# Fitting a Nanobody to a DUF4258 Domain

A phenylalanine projects from a loop of the target, a DUF4258 domain-containing protein from Phycisphaerae, and the starting nanobody surrounds it with side chains from its framework and its three binding loops, CDR1 to CDR3. Every structure and binding outcome here is a prediction, with no experimental measurement behind it.

Target sequence: MRGMDAKARRALRTIRGCVRSERYIVLPHFTQQMDRRGLFWPDVLAVLDDPAEVKAQGFDRFSRRKWILTGTAADGLGVEIVCVLDVDERGEVTVFITIY

Starting nanobody: QVQLQESGGGLVQAGGSLRLSCAKSGRTFFVSSMGWFRQAPGKEREFVAAITASDGNTNYADSVKGRFTILRDKGMNTAYLQMNSLEPEDTAVYYCAALIWPSGTLILEEFWGQGTQVTVSS

Predicted complex (target, then binder):
Amino acid sequence: MRGMDAKARRALRTIRGCVRSERYIVLPHFTQQMDRRGLFWPDVLAVLDDPAEVKAQGFDRFSRRKWILTGTAADGLGVEIVCVLDVDERGEVTVFITIY
Amino acid sequence: QVQLQESGGGLVQAGGSLRLSCAKSGRTFFVSSMGWFRQAPGKEREFVAAITASDGNTNYADSVKGRFTILRDKGMNTAYLQMNSLEPEDTAVYYCAALIWPSGTLILEEFWGQGTQVTVSS
Repeated sequence: MRGMDAKARRALRTIRGCVRSERYIVLPHFTQQMDRRGLFWPDVLAVLDDPAEVKAQGFDRFSRRKWILTGTAADGLGVEIVCVLDVDERGEVTVFITIY
Repeated sequence: QVQLQESGGGLVQAGGSLRLSCAKSGRTFFVSSMGWFRQAPGKEREFVAAITASDGNTNYADSVKGRFTILRDKGMNTAYLQMNSLEPEDTAVYYCAALIWPSGTLILEEFWGQGTQVTVSS
């Protein structure tokens, strides 16, 4: 815990848990952006494991809070992961929206 | 199958109020969010208001802030749009929309109602 506020720490734990339990979806735009950047899923996992920053920023058009995780790809360039945390009948679900 | 049905539209004088309702029917599903959008003749559909199931967070278009209030029941089976201080510029077809997890699979779907007309006369 590197000085992140409590909401950001909780969000990160939830995202990590969702990924570990395969309770997530990846939107087509996210995959498209990975292809454009030459990014692979291990790069996403690396950011989740040790992000430089986790913050809430903005809302989607259905008023769901967006979370941004910032980290570094293997080539040294900055990467921003954008996702929302949702709930279905079985619990928490992460929706990966886009990556820059 | 999930269906959304709007009601409560109609003709009202400027300065008046209306309350729209959107009822979700079908099997029990987890609703992520419900919202209202509107489309005036010759214009693109625009966001009006939305509310999330998880924490009740609300957002409004700037043009309706302070005048419109979105509400929901606890189970997210019904969403409401309380519209006060109506202006002729609010005239539009109002659509209810929902983001729903319709099954135990990880498939998130958007559902839309057929719309209800709101006409505000000067």

Residues are numbered sequentially along each chain, not by an antibody scheme. The projecting target residue is Phe62, flanked by Arg61, Ser63 and Arg64. A second target patch combines acidic Asp86, Asp88 and Glu89 with nonpolar Ile25, Val93 and Val95. Each step makes substitutions in the parent, the best nanobody so far, and is judged against it.

## The rim of the acidic patch

Step 1 combines Phe30Ala, Ile51Phe, Gly104Thr and Leu106Pro. With these, the binder is predicted to hold the target far less firmly. No reliable pose emerges, but likely costs are the ring that lay against target Asp88 and Glu89 and the leucine that covered target Arg23, Ile25 and Val93.

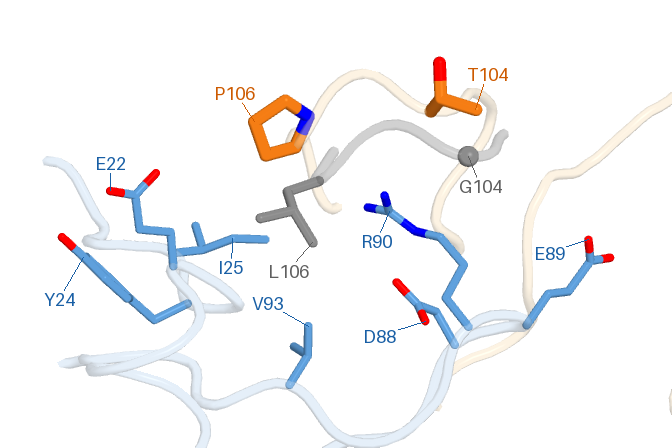
Leu106Pro and Gly104Thr near target Ile25, Glu89 and Val93, with old side chains gray, new ones orange and target residues blue. Only one of the repeated predictions is pictured each time, with dashes for its possible hydrogen bonds; some don't hold up in repeat predictions, and the text doesn't count them.

Should the binder carry Phe30Trp, Ser32Asn, Asn59Phe and Ala98Ile, as in step 2, its predicted affinity falls sharply. The parent's Ser32 and Asn59 hydrogen-bond to target Asp86 and Ser63, respectively. Larger replacements may disrupt those bonds, although the variant's placement is too uncertain to tell.

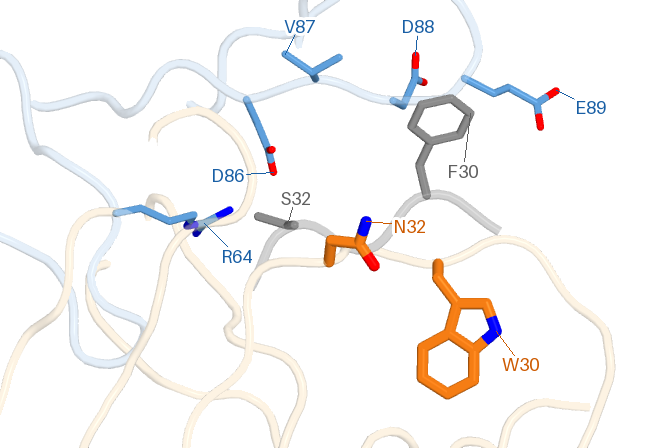
Phe30Trp and Ser32Asn, laid onto the parent's pose, beside target Asp86 through Glu89.

Introduced into the parent in step 3, Phe30Gly and Leu99Tyr produce a large loss in predicted binding, with no dependable pose. Glycine removes the CDR1 ring, while tyrosine may crowd the space that leucine fills against target Phe62 and Arg64.

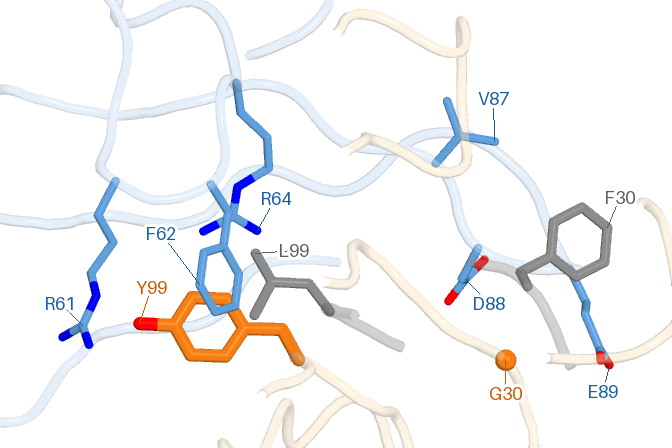
Leu99Tyr and Phe30Gly with target Phe62, Arg64, Asp88 and Glu89.

## CDR2 and its neighboring loops

Step 4 makes Ala53Gly, which is beneficial for predicted binding and is carried forward. Neither residue touches the target steadily. Elsewhere, binder Phe37 gains contact with target Arg61, while binder Asn59 and Leu99 lose their packing against target Phe59 and Arg64. Glycine may let CDR2 relax, but the contacts do not clearly explain the gain.

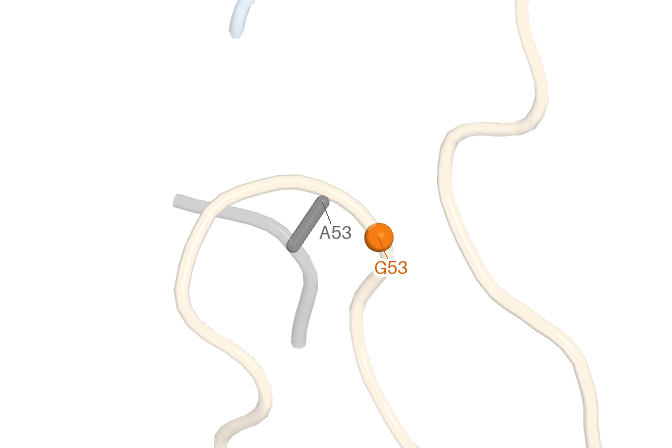
Ala53Gly, with no target residue close enough to draw.

With Phe30Thr, Ser32Arg, Leu106Ile and Glu110Val in step 5, the modelled binder holds the target much less firmly and finds no convincing pose. Valine cannot keep the glutamate's salt bridge to target Arg61, and arginine may be too large for the serine's place beside target Asp86, despite its complementary charge.

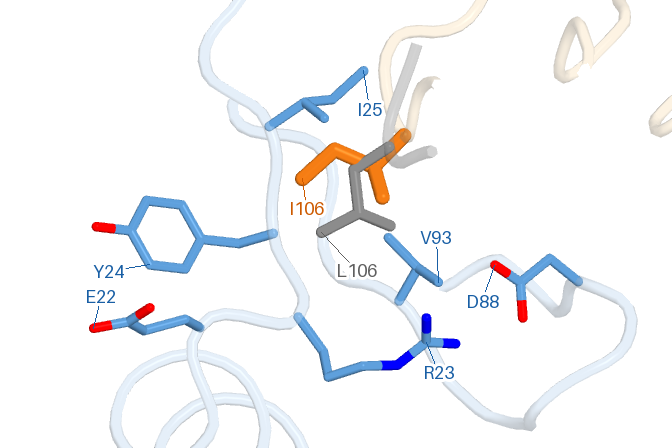
Leu106Ile, laid onto the parent's pose, near target Arg23, Ile25 and Val93.

Should the binder take on Val31Pro and Trp101Phe, in step 6, its expected affinity drops steeply. The parent's tryptophan hydrogen-bonds to target Asp86 and spans target Ile25, Asp88, Val93 and Val95. Binder Val31 has no steady contact, but proline could distort CDR1. The pose is unresolved, and either substitution could be responsible.

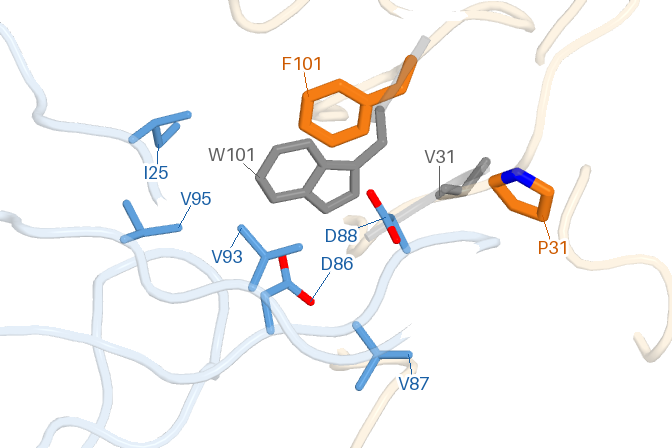
Trp101Phe and Val31Pro, laid onto the parent's pose, with target Ile25, Asp86 and Val95.

In step 7, Thr52Asn, Ser54Tyr, Asn57Phe and Trp101Phe produce a gain in predicted binding, and all four enter the parent. Where serine made no steady contact, Tyr54 lies against target Leu85, Asp86 and Glu92 and hydrogen-bonds to the glutamate. Binder Asn52 adds a hydrogen bond to the backbone of target Ser63.

Binder Phe57 still rests on target Phe59 but gives up the asparagine's side-chain bonds to Ser63. Binder Phe101 stays on target Ile25 and loses the bond to Asp86. The new CDR2 contacts plausibly outweigh these losses, and the tolerance of Phe101 here casts suspicion on the proline in step 6.

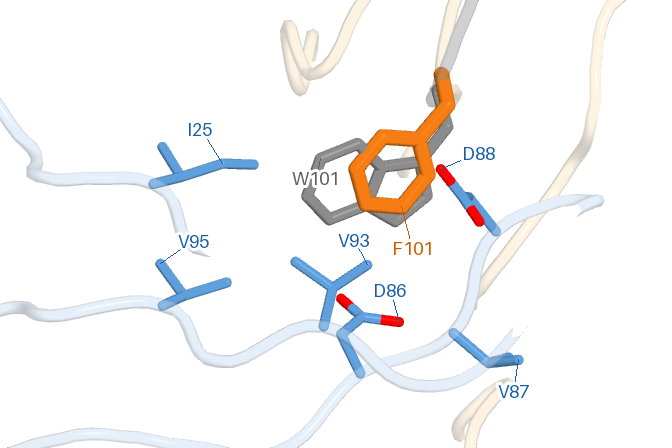
Trp101Phe among target Ile25, Asp86, Val87 and Asp88.

For predicted binding, Tyr54Gly in step 8 is detrimental. Glycine only grazes target Val87, forfeiting the ring's packing and the hydrogen bond to target Glu92. This single substitution shows that the tyrosine contributes in its own right.

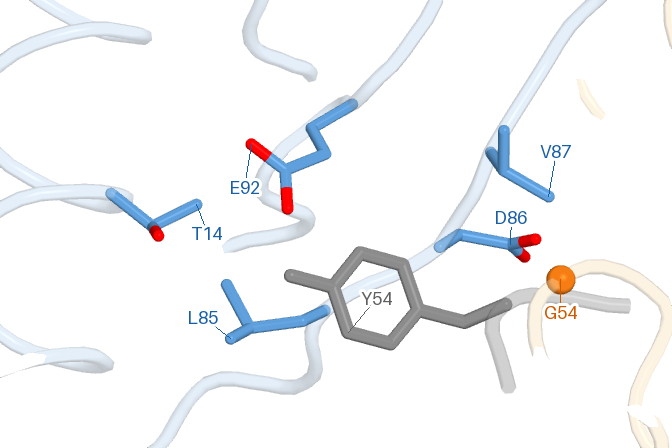
Tyr54Gly beside target Leu85, Asp86, Val87 and Glu92.

## CDR1 and the strand around target Asp86

With Phe30Arg, Phe57Asn, Pro102Phe and Ile107Thr in step 9, the binder is predicted to hold the target about as firmly, so the parent stays. Binder Arg30 keeps the packing against target Val87 and Asp88, and Asn57 trades contact with target Phe59 for a hydrogen bond to Ser63. Binder positions 102 and 107 make no lasting contact before or after.

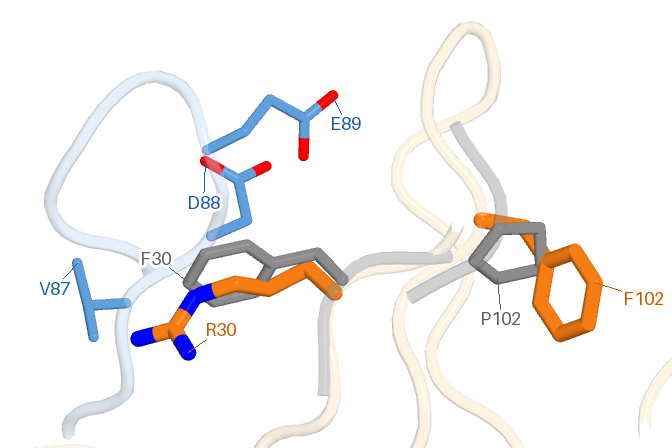
Phe30Arg and Pro102Phe with target Val87, Asp88 and Glu89.

Should the binder pair Phe30Arg with Tyr54Ser, as in step 10, its computed affinity falls greatly, and no trustworthy pose remains. Serine lacks the tyrosine's reach toward target Leu85 and Glu92. Arginine at binder position 30 may be tolerable only with support from Tyr54 or the other substitutions of step 9.

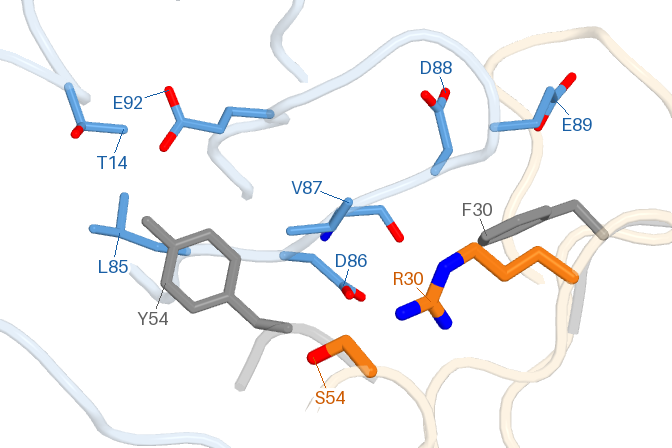
Phe30Arg and Tyr54Ser along target Leu85 through Glu89 and Glu92.

Introduced alone in step 11, Ser32His produces a large loss in predicted binding. The serine's small hydroxyl hydrogen-bonds to target Asp86. The variant cannot be placed reliably, but an imidazole ring probably does not fit there, consistent with the losses that accompany asparagine and arginine.

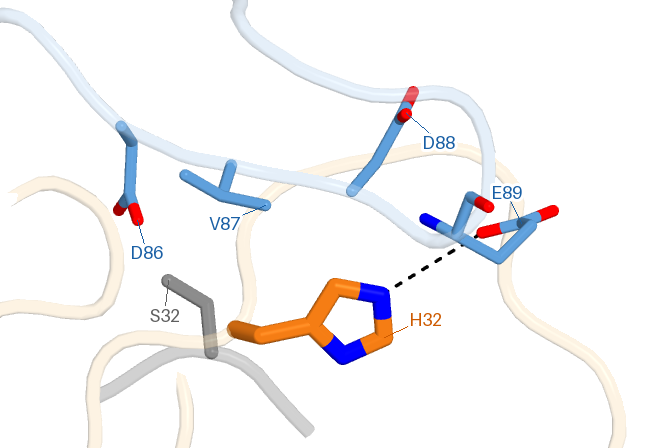
Ser32His beside target Asp86, Val87 and Asp88.

## Around the loop bearing target Phe62

For predicted binding, Leu99Ile in step 12 is about neutral, and it is not kept. Isoleucine meets target Phe62 and Arg64 as leucine does, suggesting that either nonpolar shape serves. Elsewhere, binder Ser32 gains a hydrogen bond to the backbone of target Val87, while binder Asn59 loses its backbone bond to target Ser63.

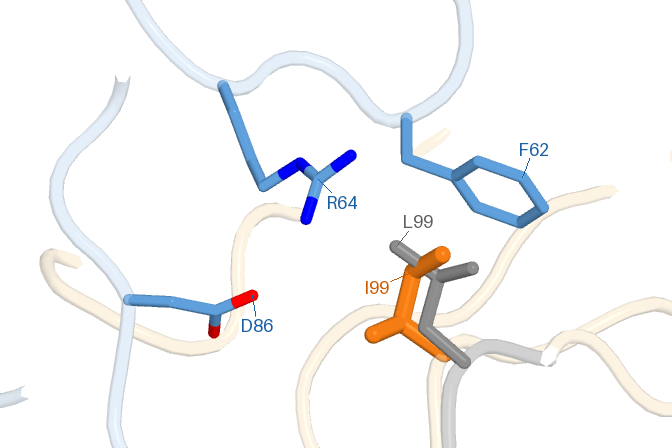
Leu99Ile with target Phe62, Arg64 and Asp86.

With Ser32Asp, Ser33Thr, Tyr54Arg and Leu99Met in step 13, the binder is expected to hold the target far more weakly. Aspartate would bring a negative charge up to target Asp86, the tyrosine ring is gone, and the packing around target Phe62 may be disturbed. No clear pose is available to check these explanations.

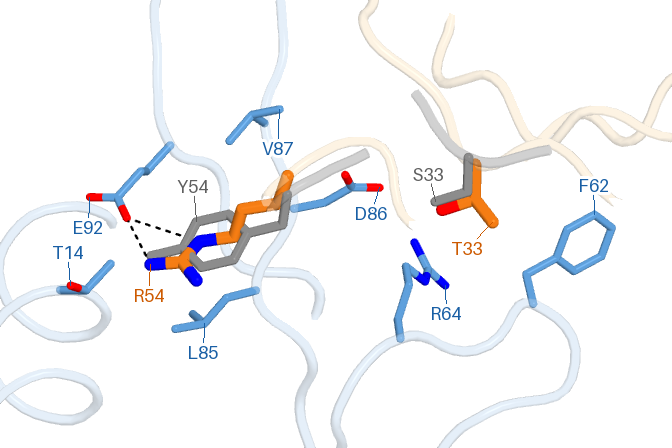
Tyr54Arg and Ser33Thr with target Phe62, Leu85, Asp86 and Glu92.

Should the binder carry Thr58Ala and Asn59Gly, in step 14, its predicted affinity rises, and both join the parent. Binder position 58 only brushes target Ser63 either way. Gly59 gives up packing against target Phe59 but keeps a backbone hydrogen bond to target Ser63, which now also bonds to the backbone of binder Ala50 in place of Phe57. Smaller side chains may let CDR2 seat better against this loop.

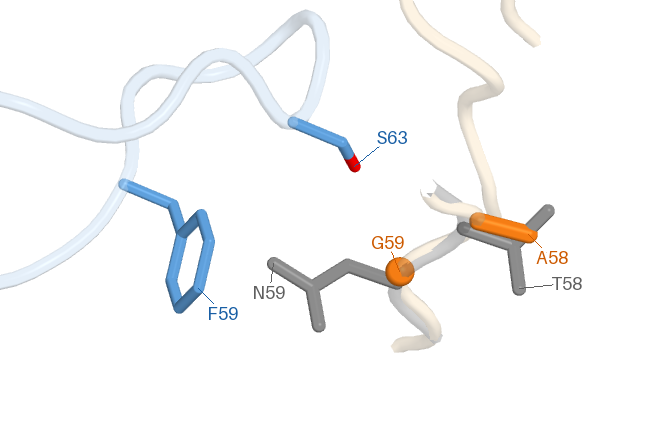
Asn59Gly and Thr58Ala beside target Phe59 and Ser63.

Introduced in step 15, Asn52Thr, Tyr54Ser, Phe57Asn and Gly59Asn produce a large loss in computed binding. These are the starting residues, and both restored asparagines hydrogen-bond to target Ser63. However, Thr52 loses the bond to that residue's backbone, Ser54 has no steady contact, and binder Phe101 leaves target Ile25. The regained polar contacts apparently cannot replace the aromatic packing.

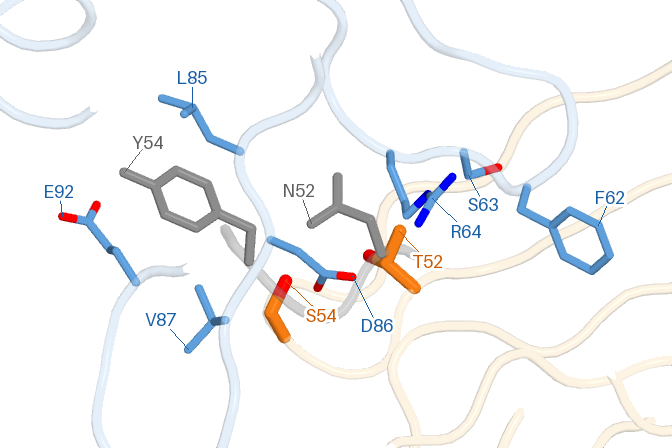
Asn52Thr and Tyr54Ser with target Ser63, Arg64, Leu85 and Glu92.

## The nonpolar contacts of CDR1 and CDR3

For predicted binding, Phe30Ile in step 16 is strongly detrimental. Isoleucine still touches target Asp88 and Glu89 but no longer Val87, and binder Phe37 parts from target Arg61. Reach may matter more than hydrophobicity here, since the long arginine of step 9 retains the Val87 contact.

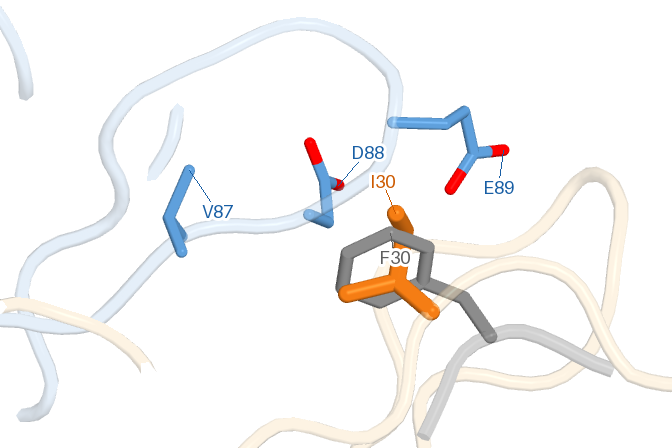
Phe30Ile beside target Val87, Asp88 and Glu89.

With Ala98Glu, Phe101Trp, Leu106Pro and Leu108Pro in step 17, the modelled binder holds the target much less firmly, and its position is uncertain. Tryptophan is accommodated in earlier parents, so likelier causes are prolines reshaping CDR3 over target Ile25 and a new charge near target Phe62.

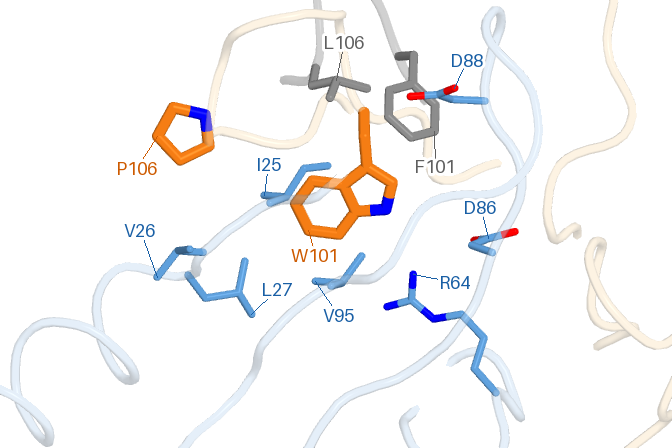
Phe101Trp and Leu106Pro with target Ile25, Asp86, Asp88 and Val95.

Should the binder carry Leu99Glu, in step 18, its predicted affinity falls. Glutamate still touches target Phe62 and forms a salt bridge with Arg64, but binder Phe37 and Phe47 lose target Arg61, and binder Glu110 loses target Phe62. The salt bridge probably does not repay the cost of removing water from a charge beside an aromatic ring.

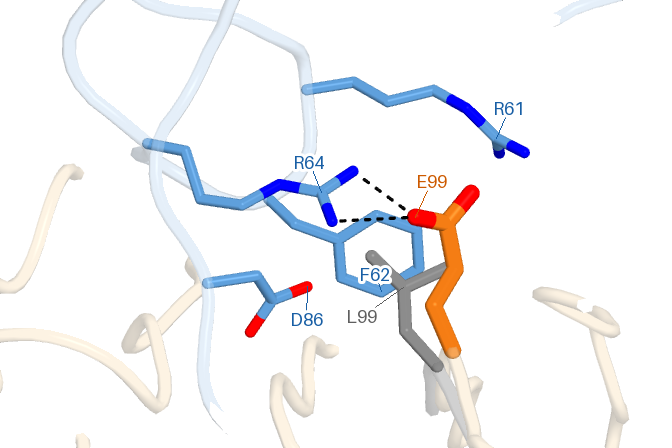
Leu99Glu among target Arg61, Phe62 and Arg64.

Introduced in step 19, Phe30Tyr and Phe57Leu produce a loss in predicted binding. Tyrosine preserves the contacts with target Val87, Asp88 and Glu89. Leucine no longer rests on target Phe59, and the backbone bonds from binder Ala50 and Gly59 to target Ser63 disappear. This points toward Phe57Leu, although neither substitution is tested alone.

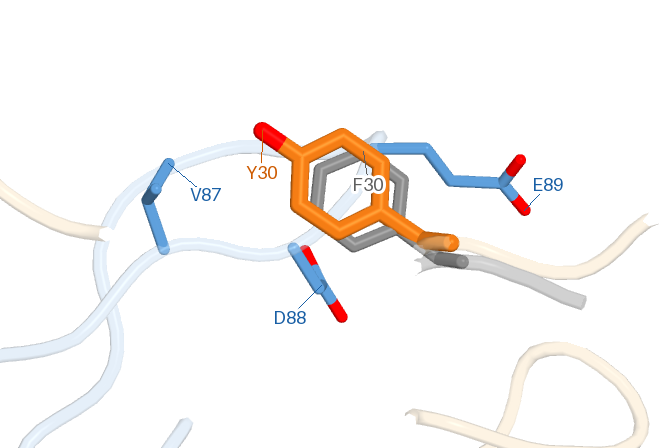
Phe30Tyr beside target Val87, Asp88 and Glu89.

## The interface as a whole

The best design is the one from step 14, predicted to bind far better than the starting nanobody. It carries Thr52Asn, Ala53Gly, Ser54Tyr, Asn57Phe, Thr58Ala, Asn59Gly and Trp101Phe.

Final nanobody: QVQLQESGGGLVQAGGSLRLSCAKSGRTFFVSSMGWFRQAPGKEREFVAAINGYDGFAGYADSVKGRFTILRDKGMNTAYLQMNSLEPEDTAVYYCAALIFPSGTLILEEFWGQGTQVTVSS

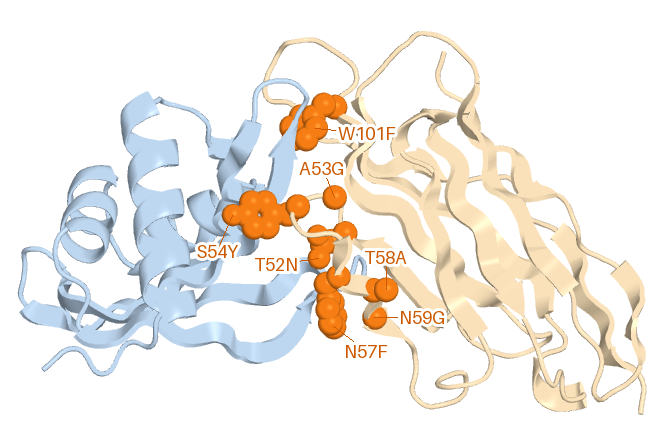
The final complex, with the target pale blue, the binder pale orange and side chains that differ from the start as orange spheres.

The predictions favor a binder that encloses target Phe62 with Ser33, Phe37, Ala50, Ala97 and a leucine or isoleucine at position 99, while its Glu110 pairs with target Arg61. In CDR2, they favor glycine at 53, small residues at 58 and 59, and Asn52 bonding to the backbone of target Ser63, with Phe57 resting on target Phe59. Several of these preferences are established only in combination.

Along the acidic patch, they favor a tyrosine at binder position 54 reaching target Glu92, a small serine at 32 bonding to target Asp86, and a side chain at 30, such as phenylalanine, that extends to target Val87. Binder Phe101 and Leu106 supply nonpolar cover for target Ile25. The predictions argue against bulk at binder position 32, short side chains at 30 or 54, and a negative charge at 99. Less certainly, because these are never tested alone, they also disfavor new prolines in CDR1 and CDR3.